The target is the NTP pyrophosphohydrolase MazG putative catalytic core domain-containing protein from Oceanospirillaceae.

Target sequence: MTEPKIPHLASAALQSVMQEMKAQDLKWGADRDQDLADWLLILTEEAGELAEAVLHIKFGGEKKYGLRTEAVQVAAVALQIIEYIDRNDIMESINEY

Starting nanobody, numbered sequentially along its chain: QVQLVESGGGSVQAGGSLRLSCAASGNTDIIKSYGWFRQGPGKEREGVASILKRTGITYYTDSVKGRFTISQDNAKNTIYLQMNSLKPEDTAMYFCAGFERAILVNSPNRGADYWGRGTQVTVSS

Modelled complex:
């Protein structure tokens, strides 16, 4: 069985997310002291912005032009949640037994 | 493209109250969260409070919890900081900040996308 290729669209998407995370680190630092609940609240706020962009595609509005940017920002926060889990050994704590 | 203008600063005796206002103008639709920062004499600028624009979720640093309240009136594009039980250590220049991302301000002196000019708060003992 041959190894599946990563679609070129997925590769560009990942590059966009990494650039967003780097830009955020330059602006606000890579060492932001947010706990997991705070990251979830941040994710929820950003998801709302993506939802509004989608609604503007369906019903009209200027926020439709930001659709891809909002999706990138949601993905960036999700990756920051993963980094928080890994940095704090959350899975190790859960799996202790 | 976004301007933030603070008002409401002044001098007050310890135990007093002040209400700061921050009027946002320009392309405010790109703002996802607001914060108040302060910088006291000889100190680094620090975050004080923040609010997520869509959900209204608020966050406060430990030193002001229970005394300060951030709120918003999105119809007026105005953010408030109600400061009660003021202490001399609250003396600082207070800055309104705007973010194009959802940011909860709980770290010392980080950048913001937009800054106001600041309003002075002086608390005398």
């Amino acid at each position: 069985m041959t190894e599946p290729k990563i679609p070129h669209l997925a590769s560009a998407a990942l590059q966009s997310v990494m650039q967003e995370m780097k830009a955020q680190d330059l602006k606000w630092g890579a060492d932001r002291d947010q706990d997991l609940a705070d990251w979830l609240l941040i994710l929820t706020e950003e998801a709302g912005e993506l939802a509004e962009a989608v609604l503007h595609i369906k019903f009209g509005g200027e926020k439709k032009y930001g659709l891809r940017t909002e999706a990138v920002q949601v993905a960036a926060v999700a990756l920051q949640i993963i980094e928080y889990i890994d940095r704090n050994d959350i899975m190790e704590s859960i799996n202790e037994y | 493209q976004v301007q933030l203008v603070e008002s409401g600063g002044g001098s007050v005796q310890a135990g007093g109250s002040l209400r700061l206002s921050c009027a946002a103008s320009g392309n405010t639709d790109i703002i996802k969260s607001y914060g108040w920062f302060r910088q006291g004499p000889g100190k680094e600028r620090e975050g004080v409070a923040s609010i997520l624009k869509r959900t209204g979720i608020t966050y406060y640093t430990d030193s002001v919890k229970g005394r300060f309240t951030i709120s918003q009136d999105n119809a007026k594009n105005t953010i408030y900081l109600q400061m009660n039980s003021l202490k001399p250590e609250d003396t600082a220049m207070y800055f309104c900040a705007g973010f194009e991302r959802a940011i909860l301000v709980n770290s010392p002196n980080r950048g913001a996308d937009y800054w106001g000019r600041g309003t002075q708060v002086t608390v005398s003992s």

All structures and effects described here are a structural model's predictions, plausible but untested by experiment.

Q: In the binder's CDR2, Thr55 hydrogen-bonds to target Glu45 through both backbone and side chain, while Ser107 in CDR3 has no steady contact. What follows from changing threonine 55 to tyrosine and serine 107 to arginine?

A: This is predicted to be very harmful, and the mutant cannot be placed reliably on the target. A tyrosine ring may be too large to sit beside Glu45, though the arginine could also be responsible.

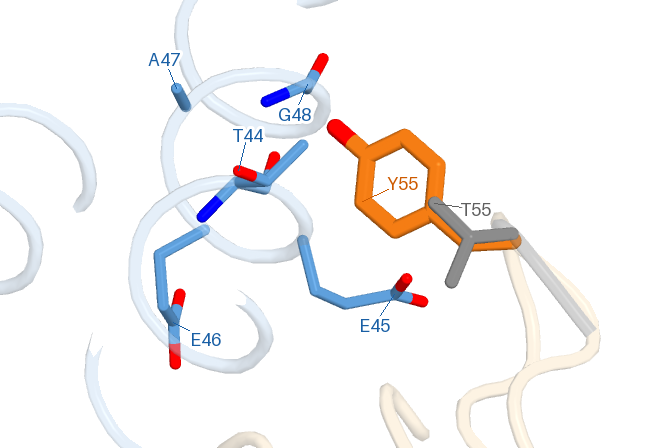
Threonine 55 to tyrosine near target Glu45, overlaid on the parent's pose, with the old side chain gray, the new one orange and target residues blue. Only one of the repeated predictions is pictured each time, with dashes for its possible hydrogen bonds; the description keeps to bonds found in a majority of the models.

Q: In CDR3, Leu104 rests against target Asp38 and Ile42 and makes a backbone hydrogen bond to Gln34. Binder Asn106 hydrogen-bonds to target Gln34 and the Asp33 backbone. How does changing leucine 104 to tyrosine and asparagine 106 to arginine fare?

A: The pair is predicted to be strongly harmful, leaving no dependable pose. Both replacements are larger and may crowd this end of the site.

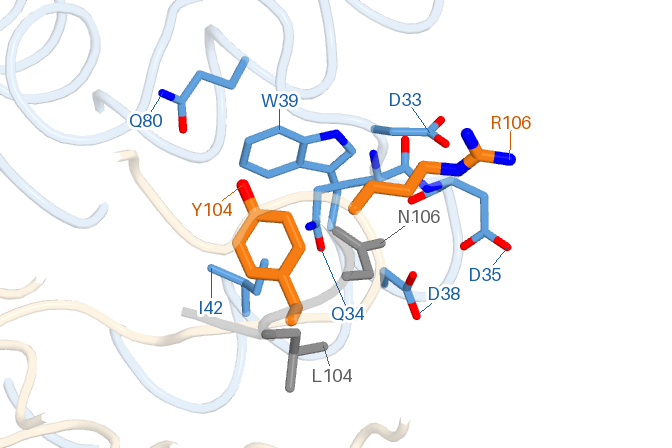
Leucine 104 to tyrosine and asparagine 106 to arginine, overlaid on the parent's pose near target Asp33, Gln34, Asp38 and Ile42.

Q: Also in CDR3, Pro108 has no regular partner, and the Gly111 backbone hydrogen-bonds to target Trp28. What about proline 108 to lysine with glycine 111 to asparagine?

A: These changes are predicted to be helpful, and the mutant becomes the parent sequence. Lys108 lies against target Asp33 and forms a salt bridge with it. Asn111 bonds to the target's Lys27 backbone instead of Trp28, and binder Tyr59 gains a hydrogen bond to target Asp38. A positive charge plausibly suits this acidic loop, but either change could account for the gain.

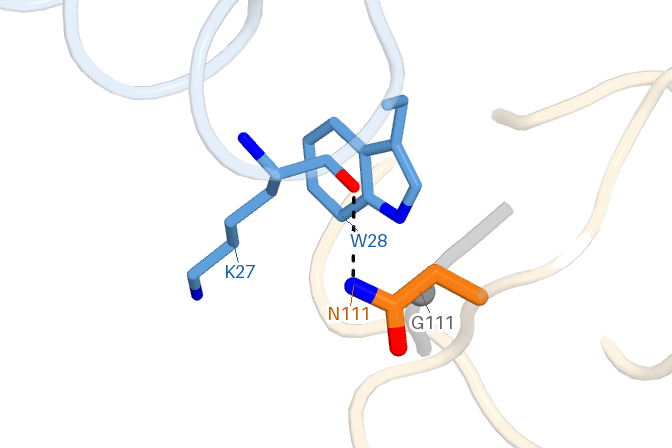
Glycine 111 to asparagine, with target Lys27 and Trp28.

Q: Binder Leu52 leans on target Glu45, and binder Phe99 on target Trp28. What happens on changing leucine 52 to isoleucine and phenylalanine 99 to tyrosine?

A: Conservative as they look, the changes are predicted to be very harmful, and no convincing complex emerges. Branching near the backbone or an added hydroxyl might spoil a close fit, but there are no new contacts to explain the result.

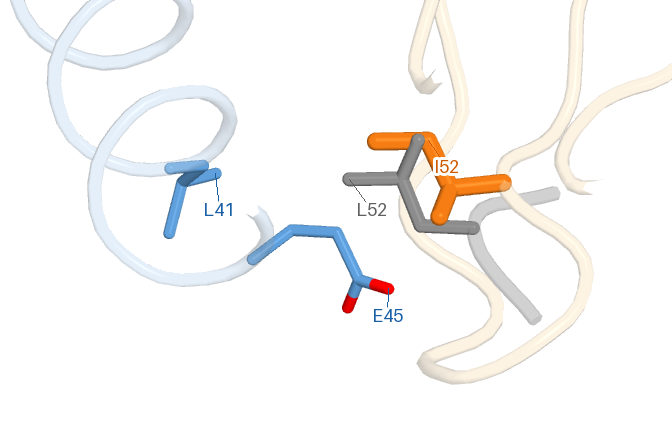
Leucine 52 to isoleucine, with target Leu41 and Glu45.

Q: Binder Thr55 touches and hydrogen-bonds to target Glu45, while Asn109 in CDR3 has no lasting contact. What is the effect of threonine 55 to serine with asparagine 109 to isoleucine?

A: The combination is predicted to be helpful and is carried forward as the parent sequence. Ser55 keeps both hydrogen bonds, and Ile109 settles against target Trp28 and Arg32. Binder Asn106 and Asn111 regain hydrogen bonds to the target's Asp33 backbone and Trp28, respectively. Covering the tryptophan ring with a hydrophobic side chain is a likely benefit, although serine may contribute.

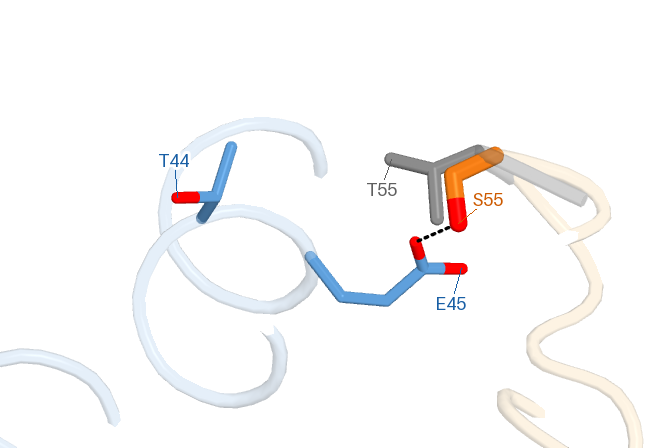
Threonine 55 to serine, with target Thr44 and Glu45.

Q: Binder Leu52 contacts target Glu45. Binder Ala102 nestles among target Ile42, Glu45 and Glu46, with a backbone hydrogen bond to Glu46. What if a mutant changes leucine 52 to glycine and alanine 102 to valine?

A: It is predicted to be highly harmful. Val102 keeps alanine's contacts, but Gly52 loses hold of the target, and binder Lys53 and Arg54 lose their backbone bonds to Glu45. Leucine may brace CDR2 against this helix, or valine may push the helix away.

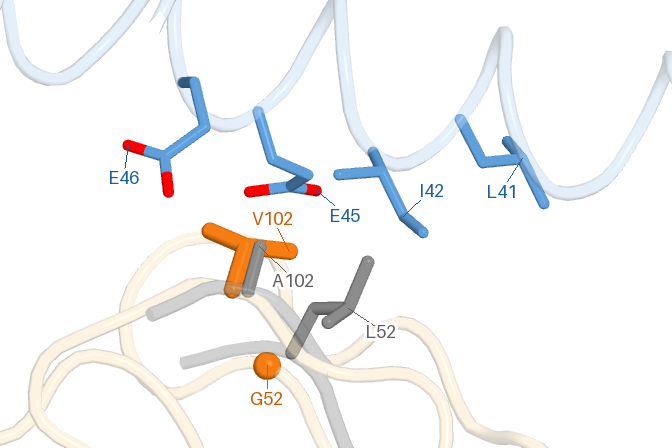
Leucine 52 to glycine and alanine 102 to valine, with target Leu41, Ile42, Glu45 and Glu46.

Q: Binder Arg54 lies along target Glu45, Gly48 and Glu49 and forms salt bridges with Glu49 and Glu52, though it is near the like charge of Lys63. Binder Phe99 touches target Trp28. What comes of arginine 54 to glycine with phenylalanine 99 to isoleucine?

A: The result is predicted to be harmful. Gly54 retains only the backbone bond to Glu45, while Ile99 still reaches Trp28. Binder Tyr59 also lets go of target Asp38. The lost salt bridges probably outweigh any relief from repulsion by Lys63.

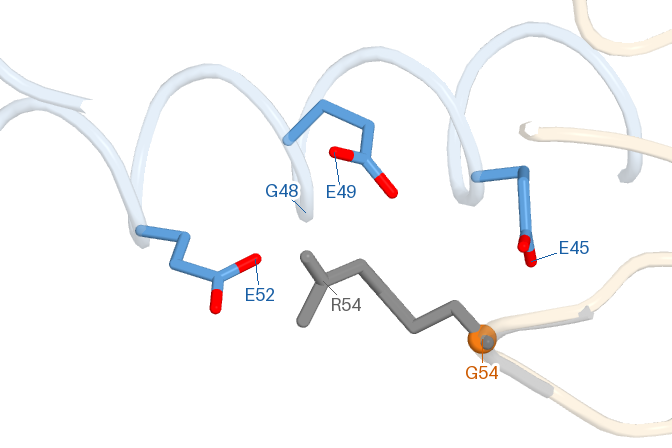
Arginine 54 to glycine, with target Glu45, Gly48, Glu49 and Glu52.

Q: Binder Ser107 has no steady partner, and Asp113 in CDR3 forms a salt bridge with target Lys27. How does the design respond to serine 107 to asparagine and aspartate 113 to alanine?

A: This mutant is predicted to be very harmful. Neither new residue holds a contact, and binder Tyr59 loses its hydrogen bond to target Asp38. The likeliest cause is that alanine offers no charge to pair with Lys27.

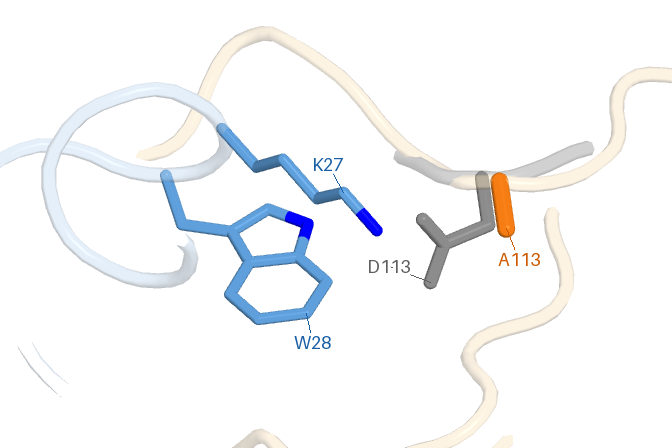
Aspartate 113 to alanine, with target Lys27 and Trp28.

Q: In CDR1, Lys32 forms salt bridges with target Glu46 and Glu70, touches Glu49 and hydrogen-bonds to Gln73. Binder Leu104 meets target Gln34, Asp38 and Ile42. What about lysine 32 to leucine with leucine 104 to tyrosine?

A: Together they are predicted to be severely harmful. Leu32 touches only Glu49. Tyr104 lies against target Gln34, Asp38 and Leu41, giving up Ile42 and the backbone bond to Gln34. Leaving clustered glutamates without a positive partner is probably costly, and the displaced packing may add to the damage.

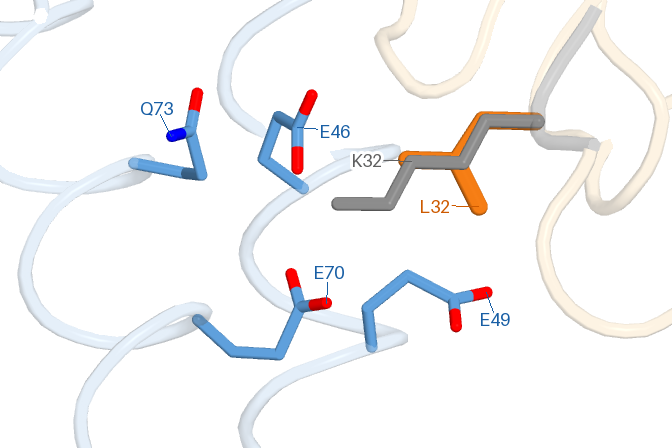
Lysine 32 to leucine, with target Glu46, Glu49, Glu70 and Gln73.

Q: The binder's Asn111 backbone bonds to target Trp28, and its Asp113 pairs with target Lys27. What follows from asparagine 111 to glycine with aspartate 113 to alanine?

A: Again the changes are predicted to be very harmful. Gly111 only grazes Lys27, Ala113 has no stable contact, and binder Asn106 and Ile109 disengage from target Arg32. Both mutants carrying Ala113 suffer heavily, which points to the missing salt bridge without isolating it.

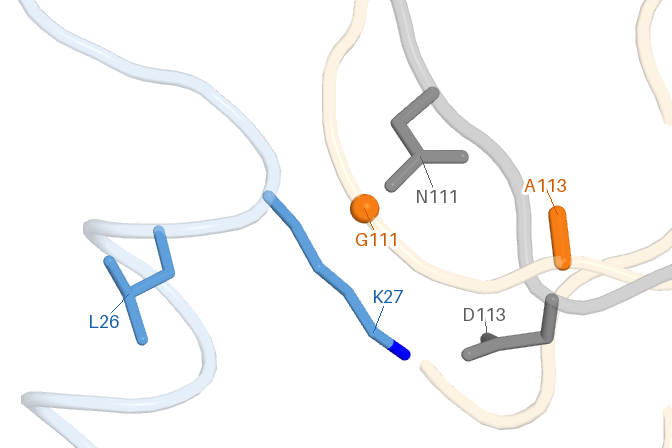
Asparagine 111 to glycine and aspartate 113 to alanine near target Leu26 and Lys27, with the parent overlaid on the new pose.

Q: Binder Ala102 sits against target Ile42, Glu45 and Glu46, and binder Leu104 against target Asp38 and Ile42. What happens with alanine 102 to leucine and leucine 104 to phenylalanine?

A: The mutant is predicted to be strongly harmful and yields no trustworthy pose. This stretch of CDR3 seems to have little spare room against the helix, since every enlargement at either position has fared badly, albeit always alongside another change.

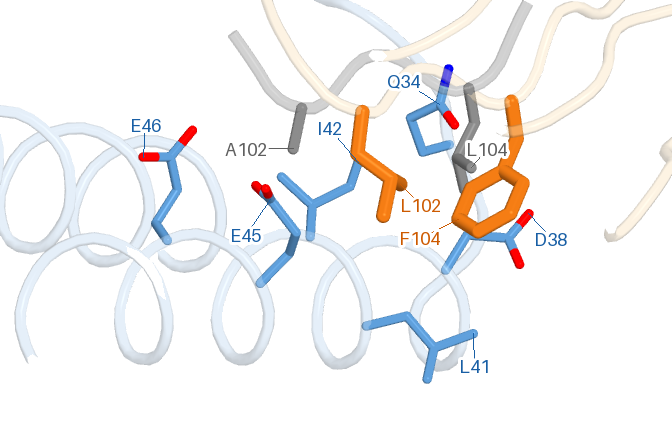
Alanine 102 to leucine and leucine 104 to phenylalanine, with target Gln34, Asp38, Leu41, Ile42, Glu45 and Glu46.

Q: Binder Lys32 pairs with target Glu46 and Glu70. Binder Arg101 pairs with target Glu20 and rests on Trp28 and Gln73. What is the effect of lysine 32 to tyrosine with arginine 101 to phenylalanine?

A: These changes are predicted to be very harmful, and the binder's placement becomes uncertain. Aromatic rings probably cannot replace two positive charges on such an acidic surface.

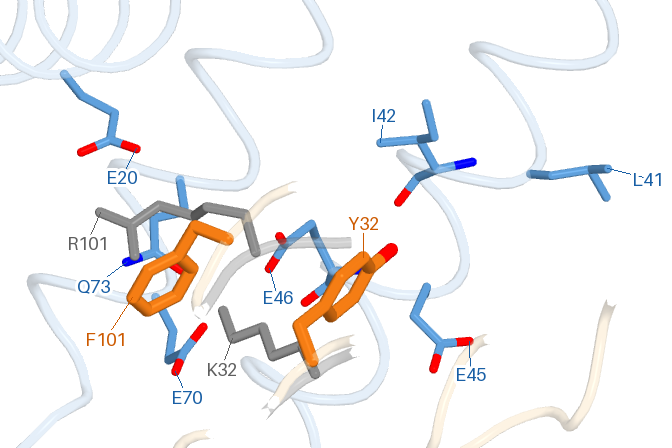
Lysine 32 to tyrosine and arginine 101 to phenylalanine, overlaid on the parent's pose near target Glu20, Glu46, Glu70 and Gln73.

Q: With binder Lys32 engaging target Glu46, Glu49, Glu70 and Gln73, and binder Phe99 on target Trp28, how does lysine 32 to serine with phenylalanine 99 to leucine fare?

A: It is predicted to be harmful. Ser32 merely brushes target Glu45, Glu46 and Glu49, while Leu99 stays on Trp28. Binder Tyr59 separates from target Asp38. Serine presumably lacks both the reach and the charge that this cluster favors.

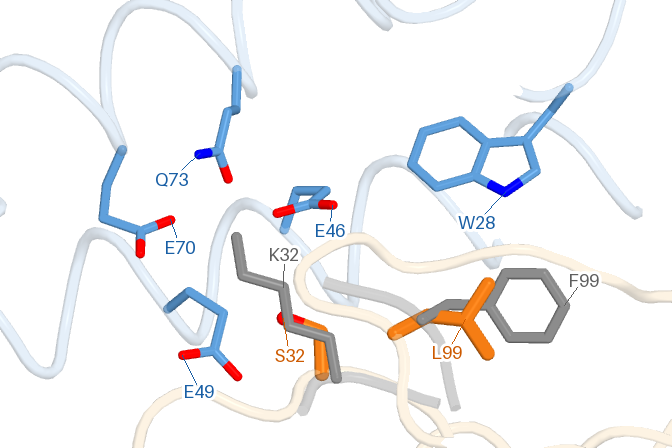
Lysine 32 to serine and phenylalanine 99 to leucine, with target Trp28, Glu46, Glu49, Glu70 and Gln73.

Q: Binder Phe99 and Asp113 meet the adjacent target residues Trp28 and Lys27, respectively. What if a mutant changes phenylalanine 99 to leucine and aspartate 113 to tryptophan?

A: The pair is predicted to be highly harmful, with no reliable pose. Leu99 still contacted the target in the previous mutant, so suspicion falls on the bulky, uncharged tryptophan.

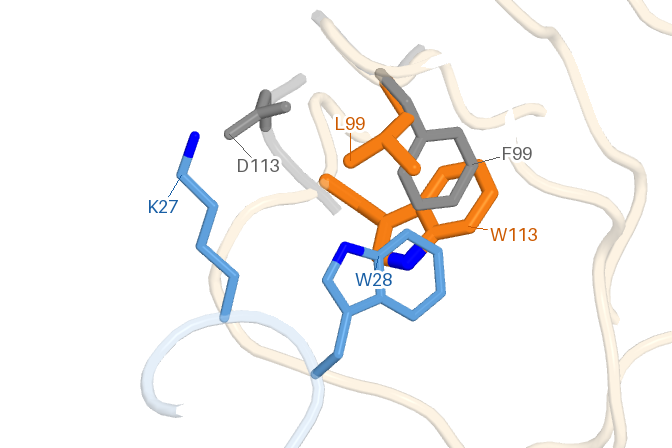
Phenylalanine 99 to leucine and aspartate 113 to tryptophan, with target Lys27 and Trp28.

Q: In CDR1, Asp29 only skims target Lys63, while binder Lys108 now lies along target Arg32 and Asp33. What comes of aspartate 29 to histidine with lysine 108 to asparagine?

A: This is predicted to be harmful. His29 stays at the fringe and Asn108 has no steady contact. Binder Asn106 also loses a hydrogen bond to the target's Arg32 backbone. Lysine's length and charge may help hold CDR3 against this loop.

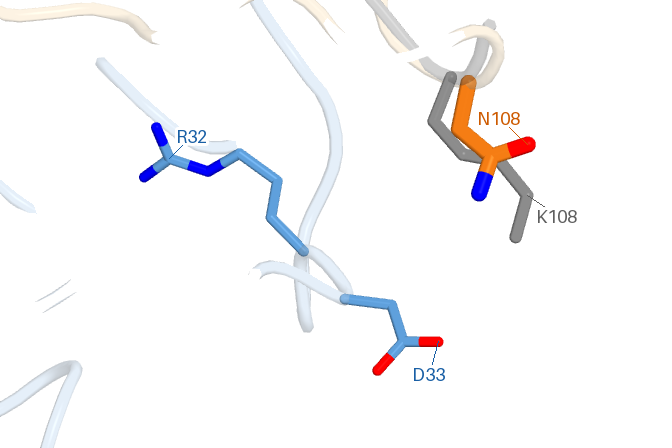
Lysine 108 to asparagine, with target Arg32 and Asp33.

Q: Binder Lys108 touches target Arg32 and Asp33, and binder Ile109 covers target Trp28 and Arg32. What about lysine 108 to leucine with isoleucine 109 to asparagine?

A: The mutant is predicted to be very harmful. Leu108 keeps only Asp33, Asn109 scarcely reaches Trp28, and binder Asn106 again loses its bond to Arg32. Hydrophobic bulk at position 108 apparently does not make up for its loss at 109.

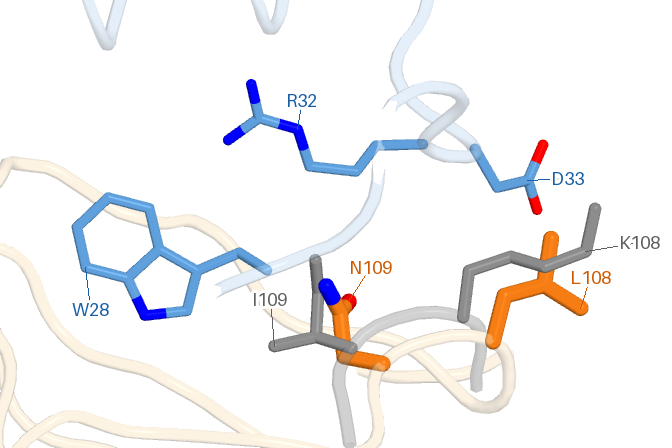
Lysine 108 to leucine and isoleucine 109 to asparagine, with target Trp28, Arg32 and Asp33.

The best design combines threonine 55 to serine, proline 108 to lysine, asparagine 109 to isoleucine and glycine 111 to asparagine. It is predicted to be far better than the start, and its interface is modelled with confidence.

Final sequence: QVQLVESGGGSVQAGGSLRLSCAASGNTDIIKSYGWFRQGPGKEREGVASILKRSGITYYTDSVKGRFTISQDNAKNTIYLQMNSLKPEDTAMYFCAGFERAILVNSKIRNADYWGRGTQVTVSS

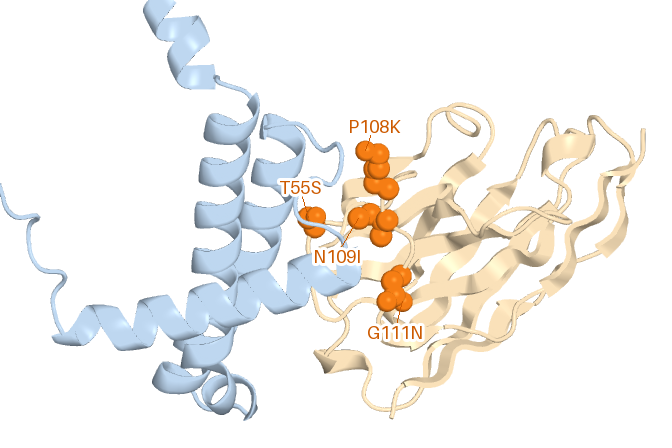
The whole final complex, with the target pale blue, the binder pale orange and side chains that differ from the start as orange spheres.

Every mutant pairs two changes, so single-position preferences are inferences. The predictions favor positive charges at binder positions 32, 54 and 101, facing the target's glutamates, and an aspartate at 113 for target Lys27. Around target Trp28, they favor hydrophobic cover from binder Phe99, Ile103 and Ile109, with a backbone bond from Asn111. The target's Arg32 and Asp33 appear to suit a hydrogen-bonding asparagine at binder position 106 and a long lysine at 108.

Along the target helix bearing Ile42 and Glu45, the predictions favor a close fit from the binder: leucines at 52 and 104, alanine at 102 and a small hydroxyl side chain at 55. They disfavor adding bulk there, removing the salt bridges or thinning the cover on Trp28.